Engineer: The target is the bacterial daunorubicin C-13 ketoreductase: MKKVFITGSTTGLGFLEAKKLIADGNEVVLHARNEKKAQAVMQKLPGAKGIVVGDLSSMTDLKNIAQEVNDFGTFDSIIHNAGVYSNDQKTIFKVNVLAPYVLTALITKPKSLIYTSSGMHLGSHFTMDKIESGVNYSASKLLILLLTKAIARKWQIPSNAVDPGWVPTRMGGDGANDDLKLGYLTQVKLVEDNTDFSGKYFYHDNETHYDQRADDIKLQDELLQRLAEISDIQLP

The starting nanobody, numbered sequentially, is: DVQLQESGGGLVQAGGSLRLSCAASGSLSEASQAGWWRQAPGKEREFVARITPGGYTKLADSVKGRFTISIDSAENTLALQMNRLKPEDTAVYYCFAWSGGYYWGQGTQVTVSS

This is the structural model for those sequences.
């Protein structure tokens, strides 16, 4: 039995991850953007341990989310599942990169961390000094991979990234066909299987190639310094 | 299954105070989260307050600074202390608990007269 926190767990892959983990006998704390969405998902997943509510694009909400998560105690795993794919590059940065960093810094160290990346990260472009003004989706997924590997190096706990692939996003909690299961089963296995993987990048249950910049320790440390400056929150 | 029963509602003048209580059958001391929602006539239910196992509380902005939520472990009850009440606080107040499932009480009426 594992104790798990999952961001963005009211719909899509986060909901399916939560549903599967609950069905497997784990204690799952959900995350919803607002109280109305929280009430709705509670009716669909009554077996969950609880729910934390807040908007990942709000620094005030991130601090409150972390405090409420910590009140549930120490987690075995945290799945940073939430993400946005849009034209709003400031929101992409806040949700896909800054929120995982802030929550990682403020929540009591779990035994394992899972971050959501994408194959779209390959060959992406960013300027470190300008990330606060916005990044596109592809760049955000390279930045989260850099964060994944930085945590793996600095904290000596399992910290891994998963590319779930392109899956239908209209899922309301239905059971999965094989393609849909490929989108969430890697995250579930990383929680349940007590593996020693750390600093790894997975696609559909397999380690796969990634942009070599993700291994650049200087670049990882530049990202951590920049995120600390932007948030005024140091990684412990 | 958990059964929840609210008490402490009633009529109070604006500026006054009221304390709601919610008694639970079984598992409230093991509840992962508990709290209050309210419903004014002709409106949807709205969130009021929530408390988590370690004592973290969240209150709706409309009641922040006026309401306090707590759990009395010895009495196995959830409480909502309501101070400086306003006519806008008039509603049926429902407690909820998350304890191996999601449970609601029957509700208690709070009426704040001006």
């Amino acid at each position: 039995m594992k104790k798990v926190f999952i961001t963005g767990s009211t719909t899509g892959l986060g909901f399916l991850e939560a549903k599967k983990l609950i069905a497997d006998g784990n204690e799952v704390v959900l995350h919803a953007r607002n109280e109305k969405k929280a009430q709705a998902v509670m009716q669909k997943l009554p077996g969950a341990k609880g729910i934390v509510v807040g908007d990942l694009s709000s620094m005030t909400d991130l601090k409150n989310i972390a405090q409420e998560v910590n009140d549930f105690g120490t987690f075995d795993s945290i799945i940073h599942n939430a993400g946005v794919y849009s034209n709003d590059q400031k929101t992409i940065f806040k949700v896909n990169v800054l929120a995982p960093y802030v929550l990682t810094a403020l929540i009591t160290k779990p035994k394992s961390l899972i971050y959501t990346s994408s194959g779209m990260h390959l060959g992406s472009h960013f300027t470190m000094d300008k990330i606060e003004s916005g990044v596109n989706y592809s760049a955000s997924k390279l930045l989260i991979l850099l964060l994944t590997k930085a945590i793996a190096r600095k904290w000596q706990i399992p910290s891994n990234a998963v590319d779930p692939g392109w899956v239908p996003t209209r899922m309301g909690g239905d059971g999965a066909n094989d393609d849909l299961k490929l989108g969430y089963l890697t995250q579930v296995k990383l929680v349940e299987d007590n593996t020693d993987f750390s600093g790894k990048y997975f696609y559909h249950d397999n380690e796969t190639h990634y942009d070599q910049r993700a291994d650049d320790i200087k670049l990882q440390d530049e990202l951590l310094q920049r995120l600390a400056e932007i948030s005024d929150i140091q990684l412990p | 299954d958990v059964q929840l029963q609210e008490s402490g509602g009633g009529l109070v003048q604006a500026g006054g105070s009221l304390r709601l209580s919610c008694a639970a059958s079984g598992s409230l001391s093991e509840a992962s989260q508990a709290g209050w929602w309210r419903q004014a006539p002709g409106k949807e239910r709205e969130f009021v307050a929530r408390i988590t196992p370690g004592g973290y509380t969240k209150l709706a902005d409309s009641v922040k600074g006026r309401f306090t939520i707590s759990i009395d472990s010895a009495e196995n009850t959830l409480a909502l202390q309501m101070n400086r009440l306003k006519p806008e606080d008039t509603a049926v107040y429902y407690c909820f608990a998350w304890s191996g499932g999601y449970y609601w009480g029957q509700g208690t009426q709070v009426t704040v007269s001006s």

Where do they meet?

Analyst: On target helices bearing Glu35, Gln39, Met42, Glu68, Asp71 and Phe72, a loop from Pro46 to Lys49, and the adjoining strand. Every structure and outcome here is predicted, not measured.

Engineer: Each mutant faces the best design so far, the parent. What about S32G in CDR1, with R50F and G55N in CDR2?

Analyst: It scores far below the parent, with no reliable pose. In the parent, binder Ser32 and Gly55 hydrogen-bond to the target's Lys49 backbone and Asp71, respectively, while Arg50 forms salt bridges with its Glu35 and Glu68. Phenylalanine cannot pair with those acids, though any of the changes could be responsible.

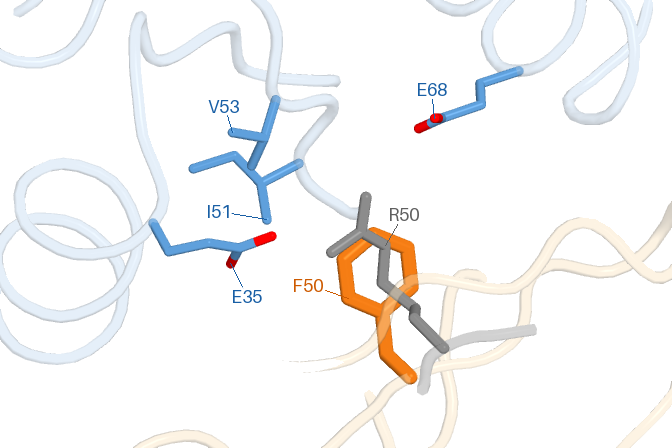
R50F near target Glu35 and Glu68, with the old side chain gray, the new orange and target residues blue. Each close-up shows one of several predicted models, with close polar atoms joined by dashes; the text goes by what most predictions agree on, which may be fewer bonds.

Engineer: And T52S alone, in CDR2?

Analyst: That underperforms in silico. Binder Thr52 rests against target Glu68, Asp71 and Phe72 and hydrogen-bonds to Asp71; serine only grazes Glu68. CDR1 loses packing too, so threonine's methyl may help seat this parent.

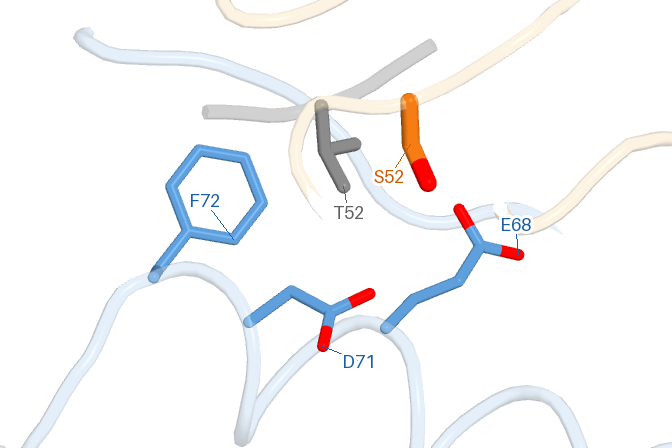
T52S beside target Glu68, Asp71 and Phe72.

Engineer: How about A34T, K58R in CDR2 and Y102F in CDR3?

Analyst: The mutant scores level with the parent, which stays. Binder position 34, in CDR1, makes no lasting contact either way. Arginine keeps lysine's salt bridge to target Glu35 and hydrogen bond to the Val53 backbone. Phenylalanine retains tyrosine's packing on target Met42 and adds Pro46.

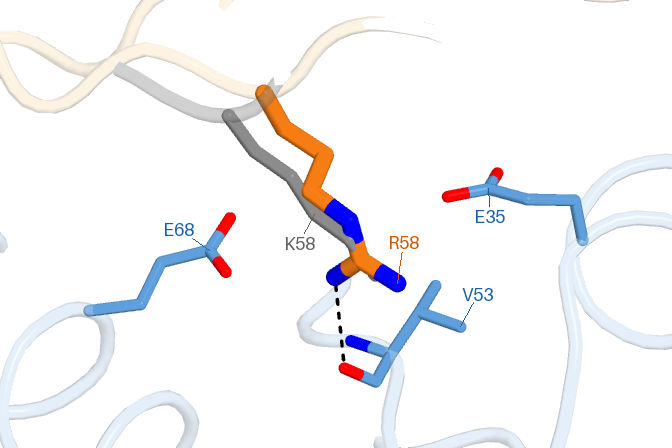
K58R with target Glu35, Val53 and Glu68.

Engineer: What do T52D and G54F in CDR2 do alongside G101Y in CDR3?

Analyst: They underperform badly in silico, leaving no trustworthy pose. The parent's Thr52 and Gly54 both hydrogen-bond to target Asp71, while its Gly101 brushes Pro46. Aspartate beside the target's Glu68 and Asp71 may be repelled, but that change isn't isolated.

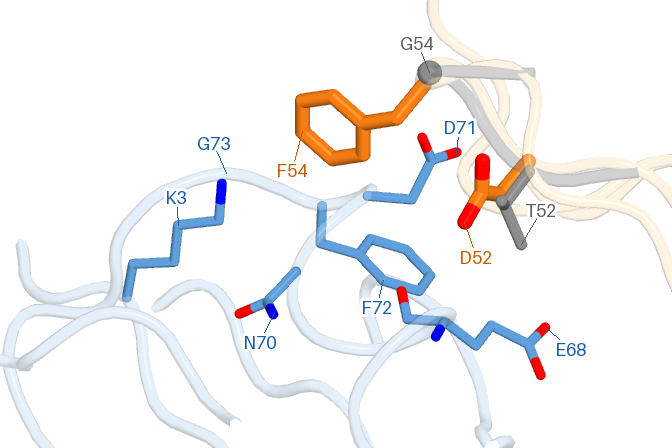
T52D and G54F overlaid on the parent's pose, near target Glu68, Asp71 and Phe72.

Engineer: Take G101W by itself.

Analyst: It outperforms in silico and becomes the parent. Where glycine hardly reaches target Pro46, tryptophan packs against it, a favorable pairing of rings. Binder Gly100 also gains a backbone hydrogen bond with target Gly47, and Tyr102 reaches the target's Gln39 and Gln43.

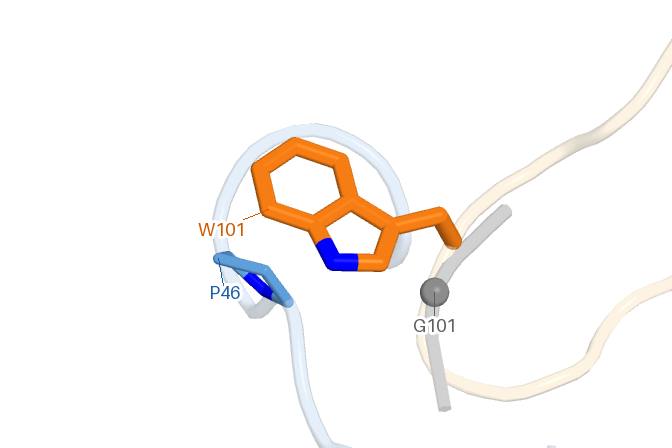
G101W beside target Pro46.

Engineer: And G100P next door?

Analyst: Far below the parent, and no pose is dependable. Proline lacks an amide hydrogen and restricts the backbone, so in this loop it may disrupt binder Gly100's bond with target Gly47.

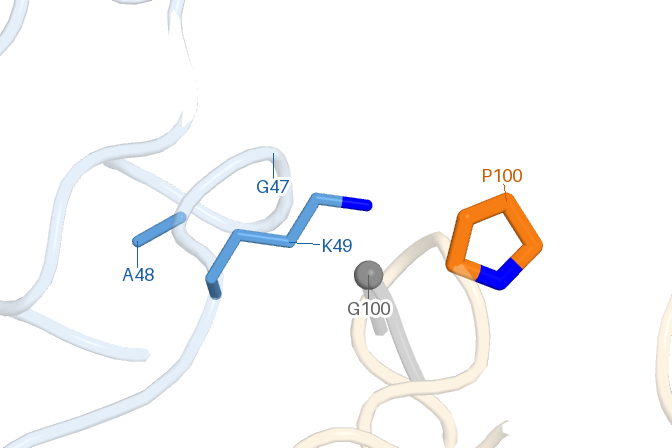
G100P near target Gly47, Ala48 and Lys49.

Engineer: Suppose T52S, G100P and Y102W come together.

Analyst: The combination underperforms heavily in silico. Binder Ser52 hydrogen-bonds to target Glu68 instead of Asp71, and Pro100 loses the Gly47 bond. Binder Trp102 keeps target Met42 but trades Gln39 and Gln43 for Pro46 and Gly50. The binder's Ser32 also lets go of target Lys49, suggesting a shifted fit.

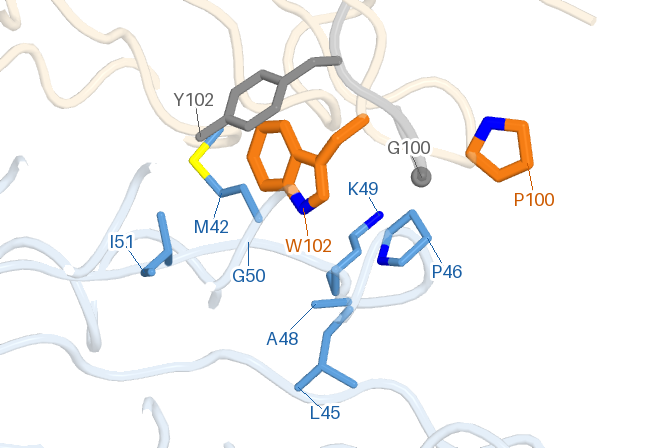
Y102W and G100P near target Met42, Pro46 and Gly50.

Engineer: What about W98I and W101G, both in CDR3?

Analyst: This mutant scores above the parent and replaces it. Binder Trp98 contacts target Met42 and Ala48; isoleucine lies against Met42 and Gly50. Restoring Gly101 gives up its packing on target Pro46, which binder Tyr102 picks up. Only W98I now differs from the start, so it earns the gain over that design, perhaps because a compact hydrophobic side chain fits better beside Met42.

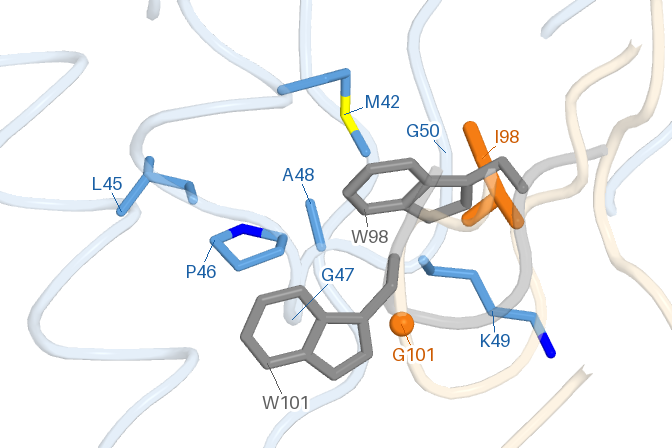
W98I and W101G near target Met42, Pro46 and Gly50.

Engineer: And T52S, G100P and Y102W on this parent?

Analyst: Here they outperform in silico, and all are carried forward. Binder Ser52 swaps threonine's packing on target Asp71 for a hydrogen bond to Glu68. Binder Pro100 skims target Pro46, and Trp102 covers Gln39 and Met42, giving up Gln43 and Pro46. The binder's Gly54 and Gly101 gain backbone bonds with target Asp71 and Pro46, respectively. The parents differ only at 98 and 101, so shedding those tryptophans may make room for this arrangement.

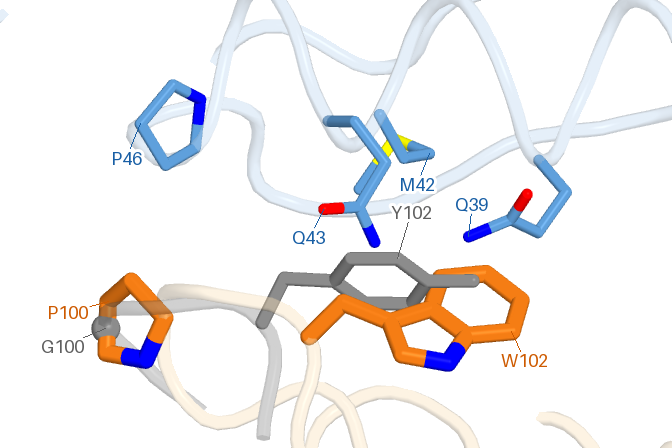
Y102W and G100P with target Gln39, Met42, Gln43 and Pro46.

Engineer: How do R50N and G55R fare in CDR2?

Analyst: They score far below the parent, without a credible pose. Asparagine cannot reproduce binder Arg50's salt bridges to target Glu35 and Glu68, and arginine at 55 may disturb the backbone bond to Asp71. Both mutants lacking Arg50 also lose Gly55, so the effects can't be separated.

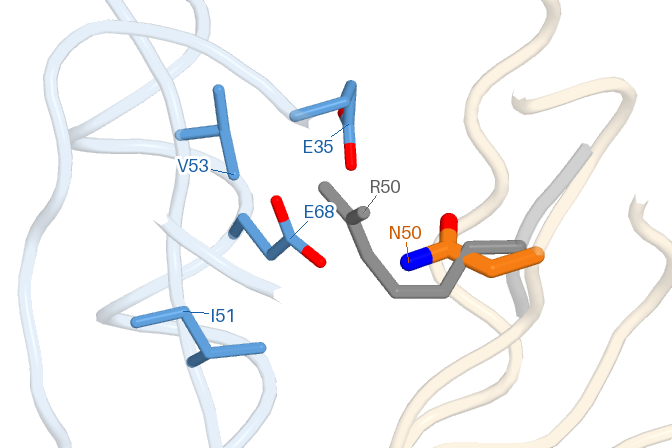
R50N overlaid on the parent's pose, near target Glu35 and Glu68.

Engineer: Consider S32R, S52I and I98T, one in each CDR.

Analyst: In silico that underperforms by a wide margin, and its placement is uncertain. Plausibly, arginine brings like charge to target Lys49, isoleucine forfeits serine's hydrogen bond to Glu68, and threonine offers Met42 less hydrophobic surface.

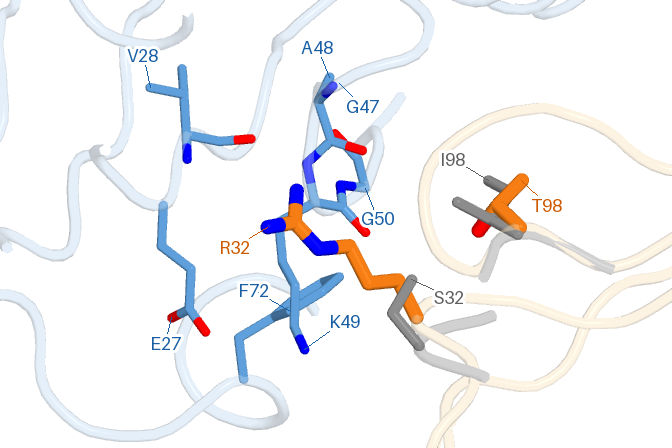
S32R and I98T overlaid on the parent's pose, near target Lys49 and Gly50.

Engineer: What of Q33A in CDR1, P53R in CDR2 and W102Y?

Analyst: The result scores below the parent. Binder Gln33 hydrogen-bonds to the target's Ile51 backbone and Glu68 and leans on Phe72; alanine does none of that. Binder Arg53 keeps proline's contact with target Phe72, and Tyr102 keeps Gln39 and Met42. That points to Q33A, without isolating it.

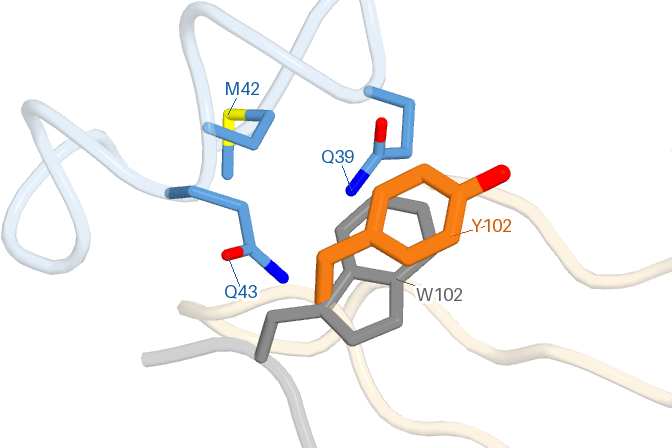
W102Y beside target Gln39, Met42 and Gln43.

Engineer: And G54K with W102Q?

Analyst: The pair underperforms sharply in silico. Binder Lys54 touches target Asp71, but forms no salt bridge and loses glycine's backbone bonds. Binder Gln102 bonds to the target's Met42 backbone but leaves Gln39. The binder's Gly55 also loses Asp71, and its Lys58 loses Glu35, suggesting CDR2 is unseated.

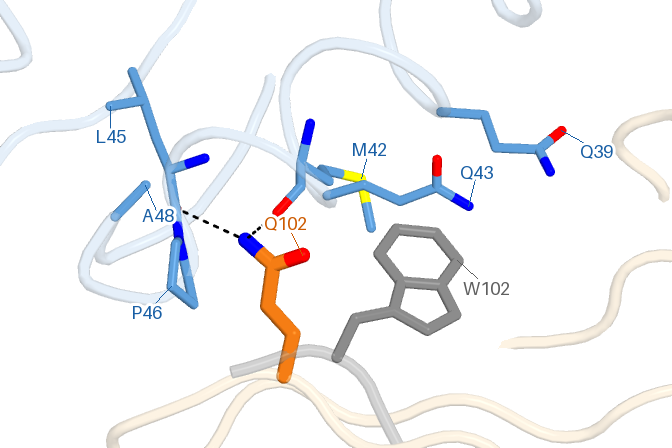
W102Q near target Gln39, Met42 and Pro46.

Engineer: What happens with G54L and G101P?

Analyst: They score about even with the parent, which stays. Binder Leu54 keeps one backbone bond to target Asp71 and adds packing there. Binder Pro101 exchanges a backbone bond with target Pro46 for packing. Gains and losses may cancel.

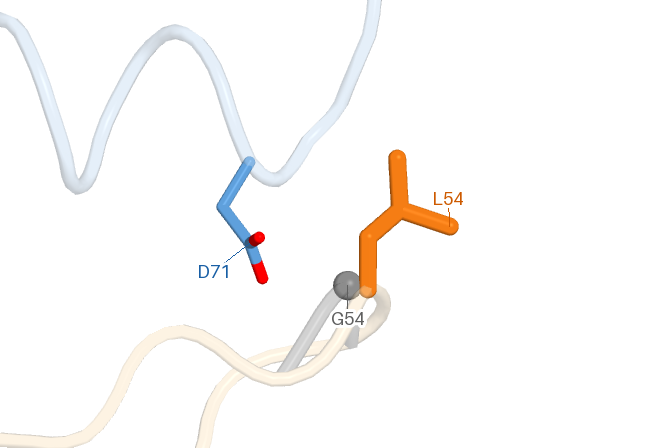
G54L beside target Asp71.

Engineer: Which design comes out best?

Analyst: The one carrying T52S, W98I, G100P and Y102W, which scores far above the start with a confidently predicted interface: DVQLQESGGGLVQAGGSLRLSCAASGSLSEASQAGWWRQAPGKEREFVARISPGGYTKLADSVKGRFTISIDSAENTLALQMNRLKPEDTAVYYCFAISPGWYWGQGTQVTVSS

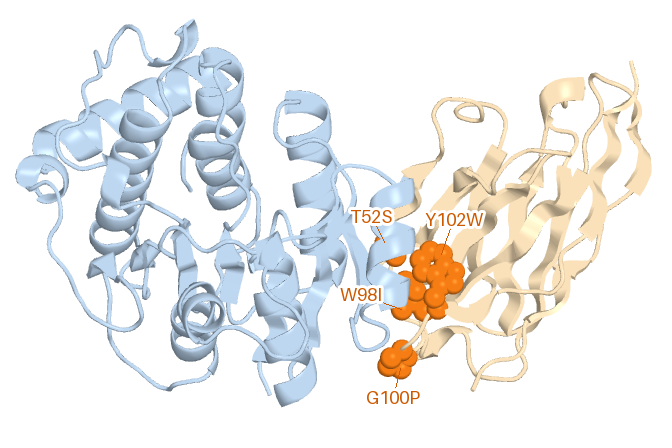
The final complex, with the target pale blue, the binder pale orange and side chains differing from the start as orange spheres.

Engineer: So what does this target want?

Analyst: The predictions favor positive charge at binder 50, facing target Glu35 and Glu68, and lysine or arginine at 58 for Glu35. They favor keeping binder Ser32 and Gln33 bonded to the target backbone at Lys49 and Ile51. In CDR2, they prefer a small hydroxyl at 52 and backbone bonds from 54 and 55 to target Asp71, with leucine tolerated at 54.

Against target Met42, they favor compact, hydrophobic Ile98 and an aromatic at 102. Serine at 52 and proline at 100 succeed only together with Trp102, once the tryptophans at 98 and 101 are gone. On the evidence of combined changes, avoid removing Arg50 or Gln33, adding an acid at 52, or putting small or midsized polar residues at 98 or 102.